# Binder edits against a YkgJ family protein

The target is a bacterial YkgJ family cysteine cluster protein.

Target sequence: MERLSNYRQLVARVDELCARIEGDFREGIFCRRGCDSCCRHLSLFPVEAAALTAALAEAPEGLATEIRERAREAAEDGPCPLLKDGACLLYAARPLICRTHGLPLLGRRDGERFIDYCPLNFQGMESLPASAVIDLETLNATLAAVNRLFVKESGGDEGRAEERITIARALRSDV

Starting minibinder: MKKYEILNIEIFDLQDFFLVILELRNDGNEVEDKLFFFDVDDDDDDDEEEVMRKAEEFAEELSQ

Predicted complex (target, then binder):
Amino acid sequence: MERLSNYRQLVARVDELCARIEGDFREGIFCRRGCDSCCRHLSLFPVEAAALTAALAEAPEGLATEIRERAREAAEDGPCPLLKDGACLLYAARPLICRTHGLPLLGRRDGERFIDYCPLNFQGMESLPASAVIDLETLNATLAAVNRLFVKESGGDEGRAEERITIARALRSDV
Amino acid sequence: MKKYEILNIEIFDLQDFFLVILELRNDGNEVEDKLFFFDVDDDDDDDEEEVMRKAEEFAEELSQ
């Protein structure tokens, strides 16, 4: 619980950032709950995996049983085990990157910058204001730093901080 | 009353806020990490300088 405090505060601030972008640019945004076009089976930082595991432990017993069964059956290159009927089974506990779904992300690929966002959003616009764009490199660096503190508080080392865990593995107990 | 020495400061600019991580050494020669958030507002001409000032204030508050 206390070990996840930094991560949960970061998540809350990112949710606020996303809400500000959505509010400022409502006319250009199609994203809503129930749209799964951006949903993918991700690999997580340990801190994100721990938050997902904590949420599963607090979930109703029937839902937790279903989620664990889906995680057991999930392929690492297949659909996300939490995706059911167009919605995430642990929506409130979504990993950080899942919360930025569809919004413009500034990234770097092959040495070149790019802006990636859901093709349903911002249709008809030639360019995006900088205030609509989230710096993915900085977001990832921030999450990595929060994760390092989480791992350190858990008695782990840099090797554990560098691990990535698929959503399916995070949802399995004792795999 | 503990006294803290700032060993390192990491600052992450996420547009609407900064996340700051302080690496501190306490009076027992132990290293501690502290994290805080700093909202961006329009009243300051130098947000980086304000972030550094807040980091120092946070360490000072821990010393009291």

All structures and binding effects here are computed predictions, not measurements.

## Step 1

Binder D13 grazes target T138, L35 touches target N6 and L149, and F37 lies against target Q9, L10 and R13. What do D13V, L35I and F37Y do together?

Prediction: The variant is inferior by the score, so the starting design remains the incumbent, the best so far. I35 adds target V146, and Y37 hydrogen-bonds to the target backbone at N6 and L10. These gains do not explain the decline.

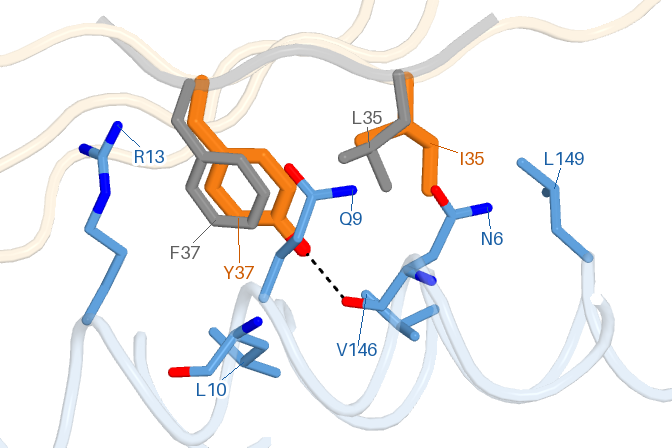
F37Y and L35I near target N6, L10 and V146, with old side chains gray, new ones orange and target residues blue. Only one of the repeated predictions is pictured each time, with dashes for its possible hydrogen bonds; a bond that most other predictions lack is treated as absent in the text.

## Step 2

Binder L14 meets target T138, L139 and T142, while F17 meets target L10 and R13. How do L14M, F17H and L35E fare?

Prediction: They are expected to be very damaging. M14 trades target T138 and L139 for L10, H17 loses target L10, and E35 loses target L149. Poorer hydrophobic coverage is a plausible cause, though no edit is isolated.

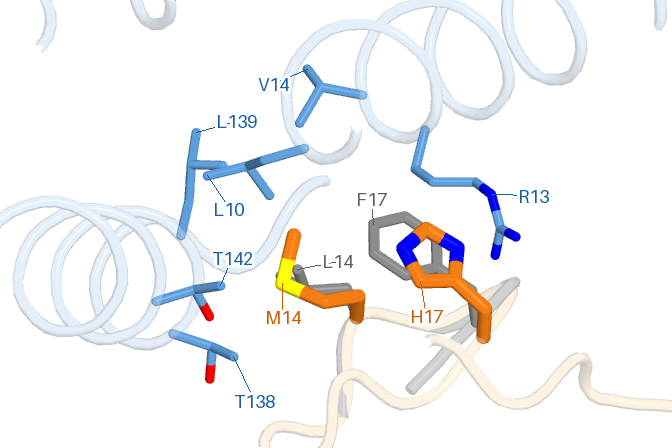
L14M and F17H with target L10, R13, L139 and T142.

## Step 3

Binder V31 brushes target K152, and D33 forms a salt bridge with that lysine while touching target L149. What follows from L14F, V31R and D33E?

Prediction: The result is far inferior by the score. All three positions keep their partners, though binder D16 loses target L17. Larger side chains may shift the fit, but the contacts explain little.

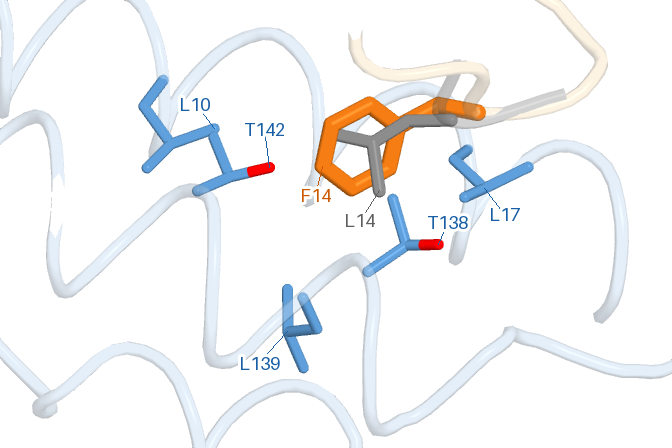
L14F with target T138, L139 and T142.

## Step 4

Binder F12 covers target A141, T142 and A145, and L19 touches the same threonine. What about F12H, L19M and L35N?

Prediction: The set is tolerated, leaving the incumbent in place. H12 and N35 hydrogen-bond to target T142 and N6 respectively, and M19 reaches target V146. These gains may offset the loss of target A145 by binder positions 12 and 21.

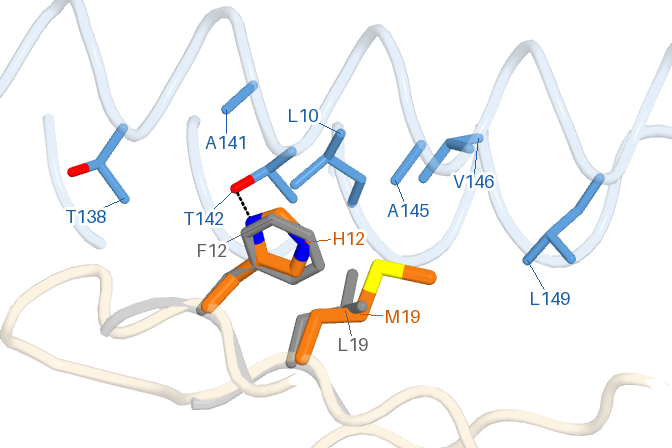
F12H and L19M with target T142, A145 and V146.

## Step 5

Binder E10 pairs with target R148, and I21 rests on target A145 and L149. How do E10D, F12D and I21V compare?

Prediction: They are about level by the score and are not kept. The shorter D10 loses the salt bridge, and V21 only skims target A145. New hydrogen bonds, from D12 to target T142 and binder Q15 to target R20, may compensate.

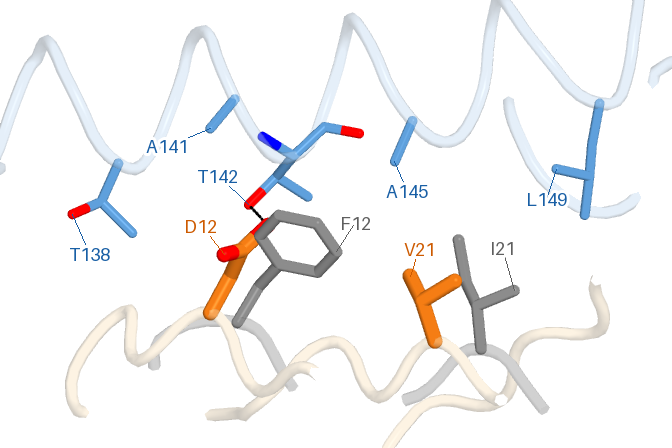
F12D and I21V with target T142, A145 and L149.

## Step 6

Binder D13, on the first strand, hardly reaches target T138; L19 and I21, on the second, face target T142, A145 and L149. What do D13N, L19M and I21V bring?

Prediction: This design is superior by the score and becomes the incumbent. N13 stays peripheral, M19 adds target V146, and V21 retains target L149. Flexible methionine may fit better beside a smaller neighbor, but credit cannot be divided among the edits.

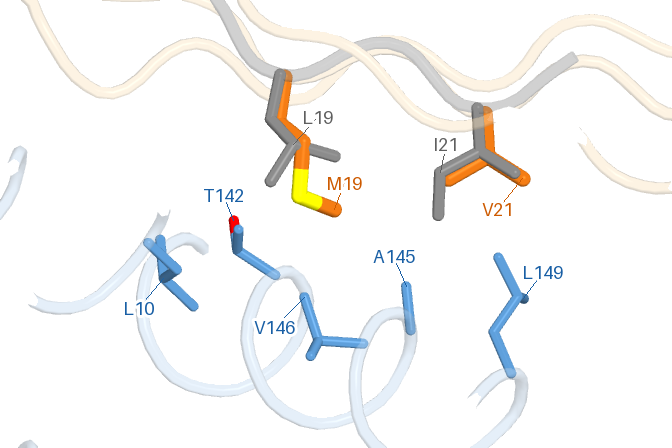
L19M and I21V with target T142, V146 and L149.

## Step 7

Binder Q15, in a loop, hydrogen-bonds to the backbone of target V133; F17 covers target L10 and R13; L35 now touches target N6, V146 and L149. What happens with Q15K, F17Y and L35N?

Prediction: The combination is modelled as severely damaging. K15, Y17 and N35 gain hydrogen bonds to target A130, E16 and N6 respectively, but Y17 leaves target L10 and N35 leaves target V146. The polar gains may not repay the lost nonpolar contact.

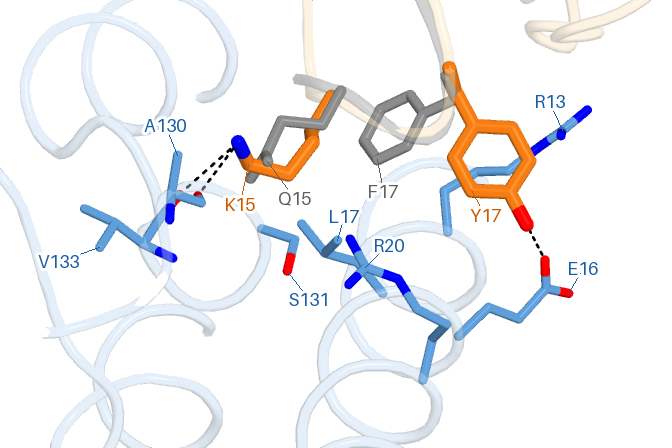
Q15K and F17Y with target R13, E16, A130 and V133.

## Step 8

Binder E10 bridges to target R148, while F17 and L35 cover target L10 and L149 respectively. What is the effect of E10W, F17E and L35H?

Prediction: The design is far inferior by the score. Its placement is too uncertain to assign contacts. Giving up a salt bridge and two hydrophobic side chains together may be too costly.

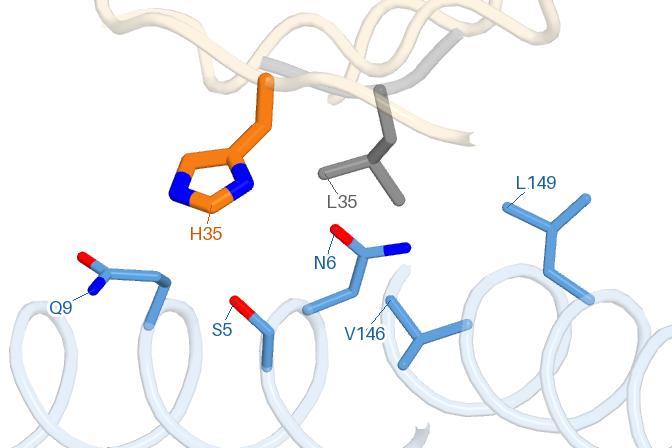
L35H with target N6, V146 and L149.

## Step 9

The ring of binder F12 spans target A141, T142 and A145. What does F12T do alone?

Prediction: It is expected to be damaging. T12 touches only target T142, which binder L14 loses, and binder M19 loses target V146. Threonine perhaps suffers because it supplies neither the ring's coverage nor the hydrogen bond that histidine and aspartate make.

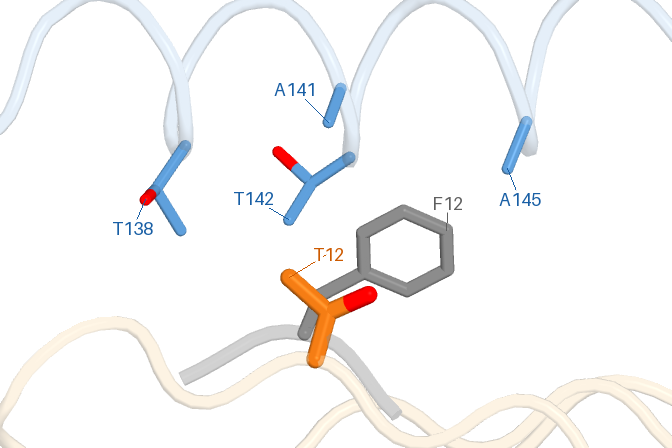
F12T with target A141, T142 and A145.

## Step 10

With binder F12 on that same stretch of target helix, how does F12Y fare?

Prediction: Tyrosine is tolerated but not adopted. It keeps target A141, T142 and A145, suggesting that the ring does the work and the hydroxyl adds little.

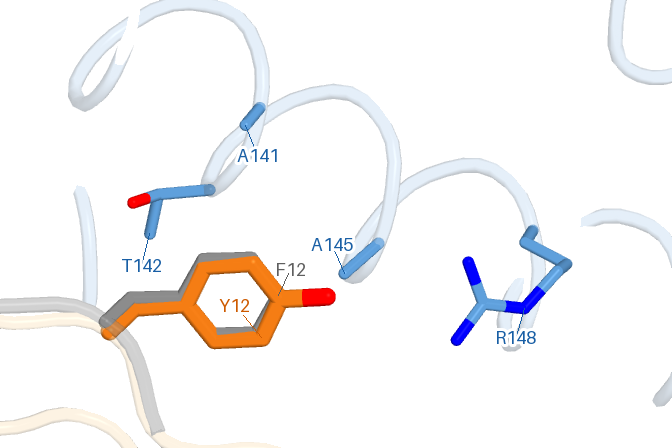
F12Y with target A141, T142, A145 and R148.

## Step 11

Binder L35, on the third strand, sits against target N6, V146 and L149. What comes of L35R?

Prediction: Arginine is inferior by the score. It hydrogen-bonds to target N6 and Q9 but loses target V146. Asparagine also misses that valine yet is tolerated in step 4, so charge beside a nonpolar patch is the likelier problem.

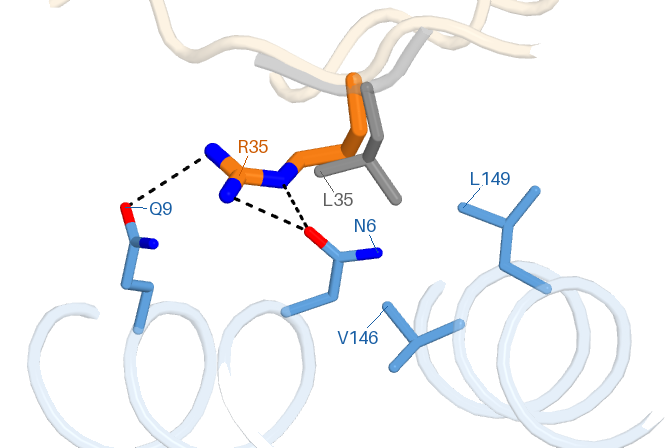
L35R with target N6, Q9, V146 and L149.

## Step 12

Binder V21 leans on target L149. What does V21A change?

Prediction: The edit is tolerated, and valine stays. A21 has no lasting target contact, binder E10 loses its salt bridge, and binder D33 leaves target L149. These contacts apparently contribute little.

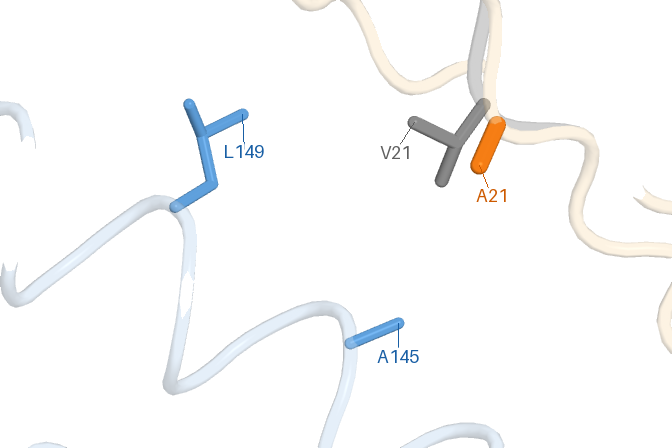
V21A with target A145 and L149.

## Step 13

Binder E10 pairs with target R148, D16 pairs with target R20 and touches target L17, and F37 covers target Q9, L10 and R13. How do E10Y, D16W and F37L perform?

Prediction: They are computed to be highly damaging. Both salt bridges vanish, although W16 lies against target L17 and R20, and L37 no longer reaches target L10. Since the E10 bridge is dispensable elsewhere, the other two edits are stronger suspects.

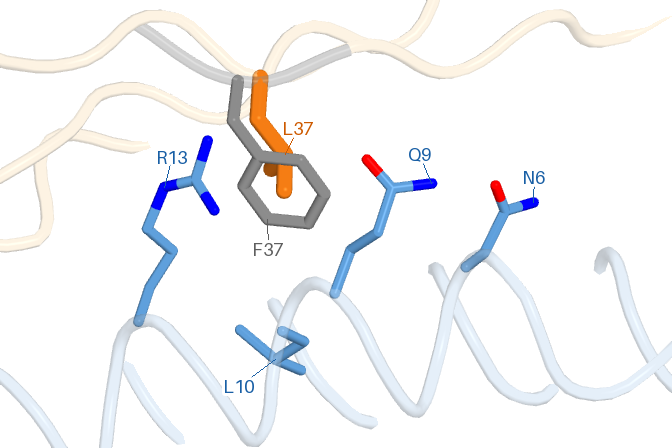
F37L with target Q9, L10 and R13.

## Step 14

Binder M19 and L35 share target V146, while D41, in a binder loop, has no regular partner. What results from M19Q, L35I and D41A?

Prediction: The variant is comparable by the score, and the incumbent stands. Q19 loses target V146, I35 loses target N6, and binder E10, F12 and L14 shed contacts. A hydrogen bond from Q19 to the backbone of target T142 may balance this.

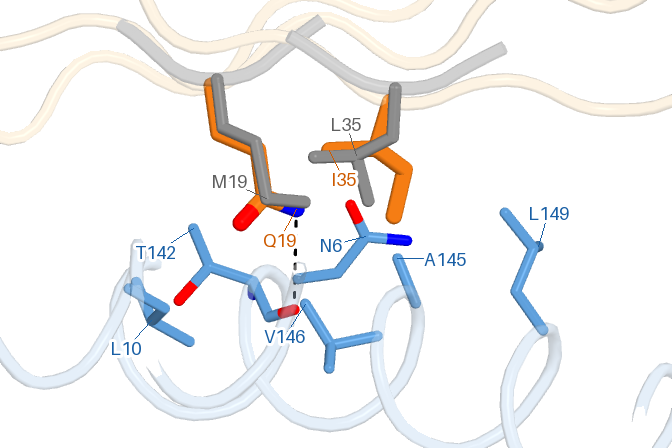
L35I and M19Q with target N6, T142, V146 and L149.

## Step 15

Binder L35 contacts target N6, V146 and L149. How does L35W compare?

Prediction: Tryptophan is tolerated, without displacing leucine. It gives up target V146 but adds target S5 and Q9, which suggests room for a large uncharged side chain.

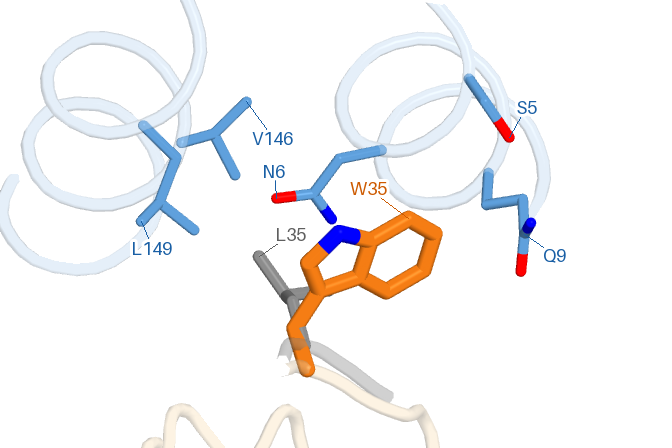
L35W with target S5, N6, Q9 and L149.

## Step 16

Binder D33 touches target L149 and pairs with target K152. What does D33L do?

Prediction: The design is essentially unchanged by the score and is not kept. L33 retains target L149, which binder V21 loses, and the salt bridge disappears. That pair may be worth little because water competes for both charges.

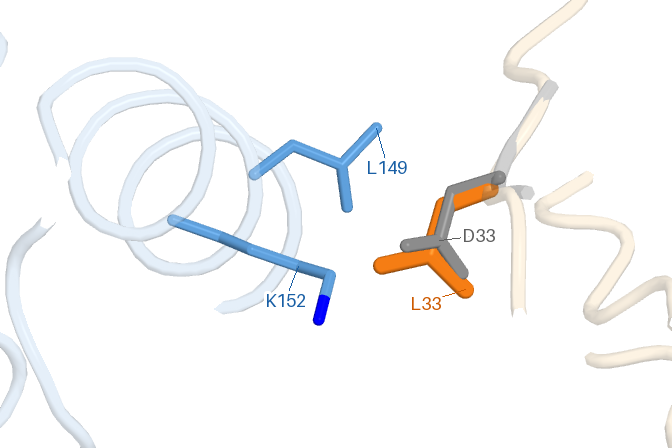
D33L with target L149 and K152.

## Step 17

Binder N13 makes only glancing contact with target T138. What follows from N13I?

Prediction: The edit is expected to be advantageous and joins the incumbent. I13 still only grazes target T138, but binder Q15 gains contact with target L17 and S131. Beta-branched isoleucine favors strands and may steady the adjoining loop. This is tentative, since valine here belongs to the inferior set in step 1, where other edits may mask it.

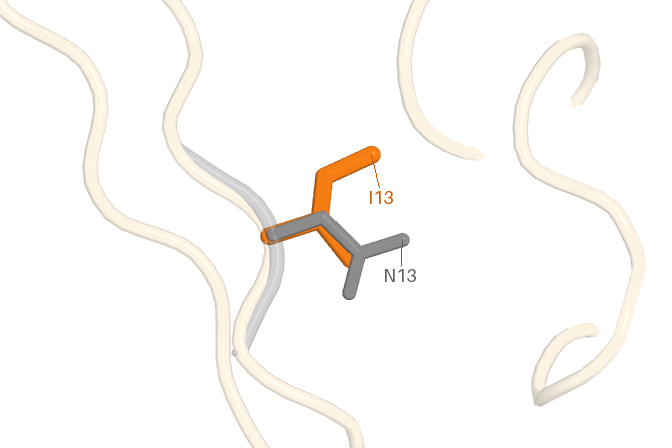
N13I, with no target residue near enough to draw.

## Step 18

Binder R25, on the second strand, and R53 and L62, in the binder's helix, have no persistent target contacts. What about R25E, R53Q and L62Q?

Prediction: The set is inferior by the score and is dropped. None of the new side chains engages the target, though the backbone of binder F38 gains a hydrogen bond to target R13. The contacts leave the decline unexplained; altered charge or fold stability might contribute.

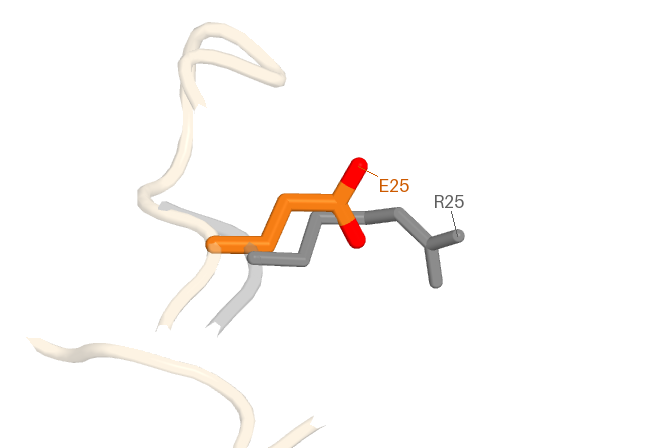
R25E, with no target residue within drawing range.

## What this target wants

The best design overall is: MKKYEILNIEIFILQDFFMVVLELRNDGNEVEDKLFFFDVDDDDDDDEEEVMRKAEEFAEELSQ

It carries D13I, L19M and I21V, is far superior to the start by the score, and has a confidently predicted interface.

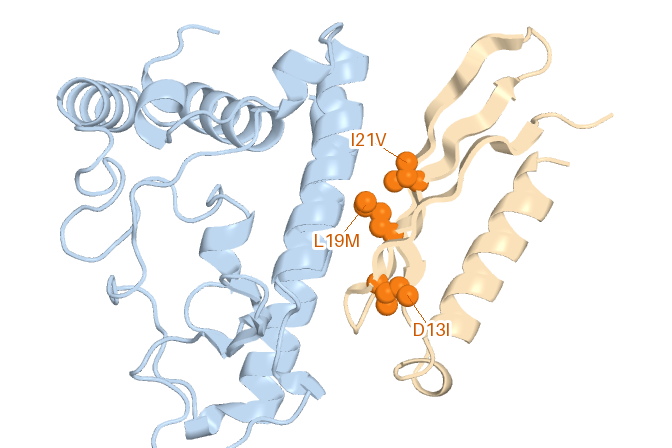
The final complex, with the target pale blue, the binder pale orange and the side chains changed from the start as orange spheres.

The predictions favor three strands laying hydrophobic side chains across the target's helices. Binder L14 covers target T138, L139 and T142, while F17 and F37 share target L10 and R13. In the binder's loop, Q15 bonds to the backbone of target V133 and D16 pairs with target R20. Every set altering these five positions is inferior, though none is tested alone. Binder D39 pairs with target R13 but is never varied.

Elsewhere on the binder, they favor an aromatic ring at 12, isoleucine at 13, methionine at 19 beside a small residue at 21, and an uncharged side chain at 35. The salt bridges from binder E10 and D33 appear individually optional. The predictions argue against threonine at 12, charge at 35, and uncovering target L10, even in exchange for new hydrogen bonds.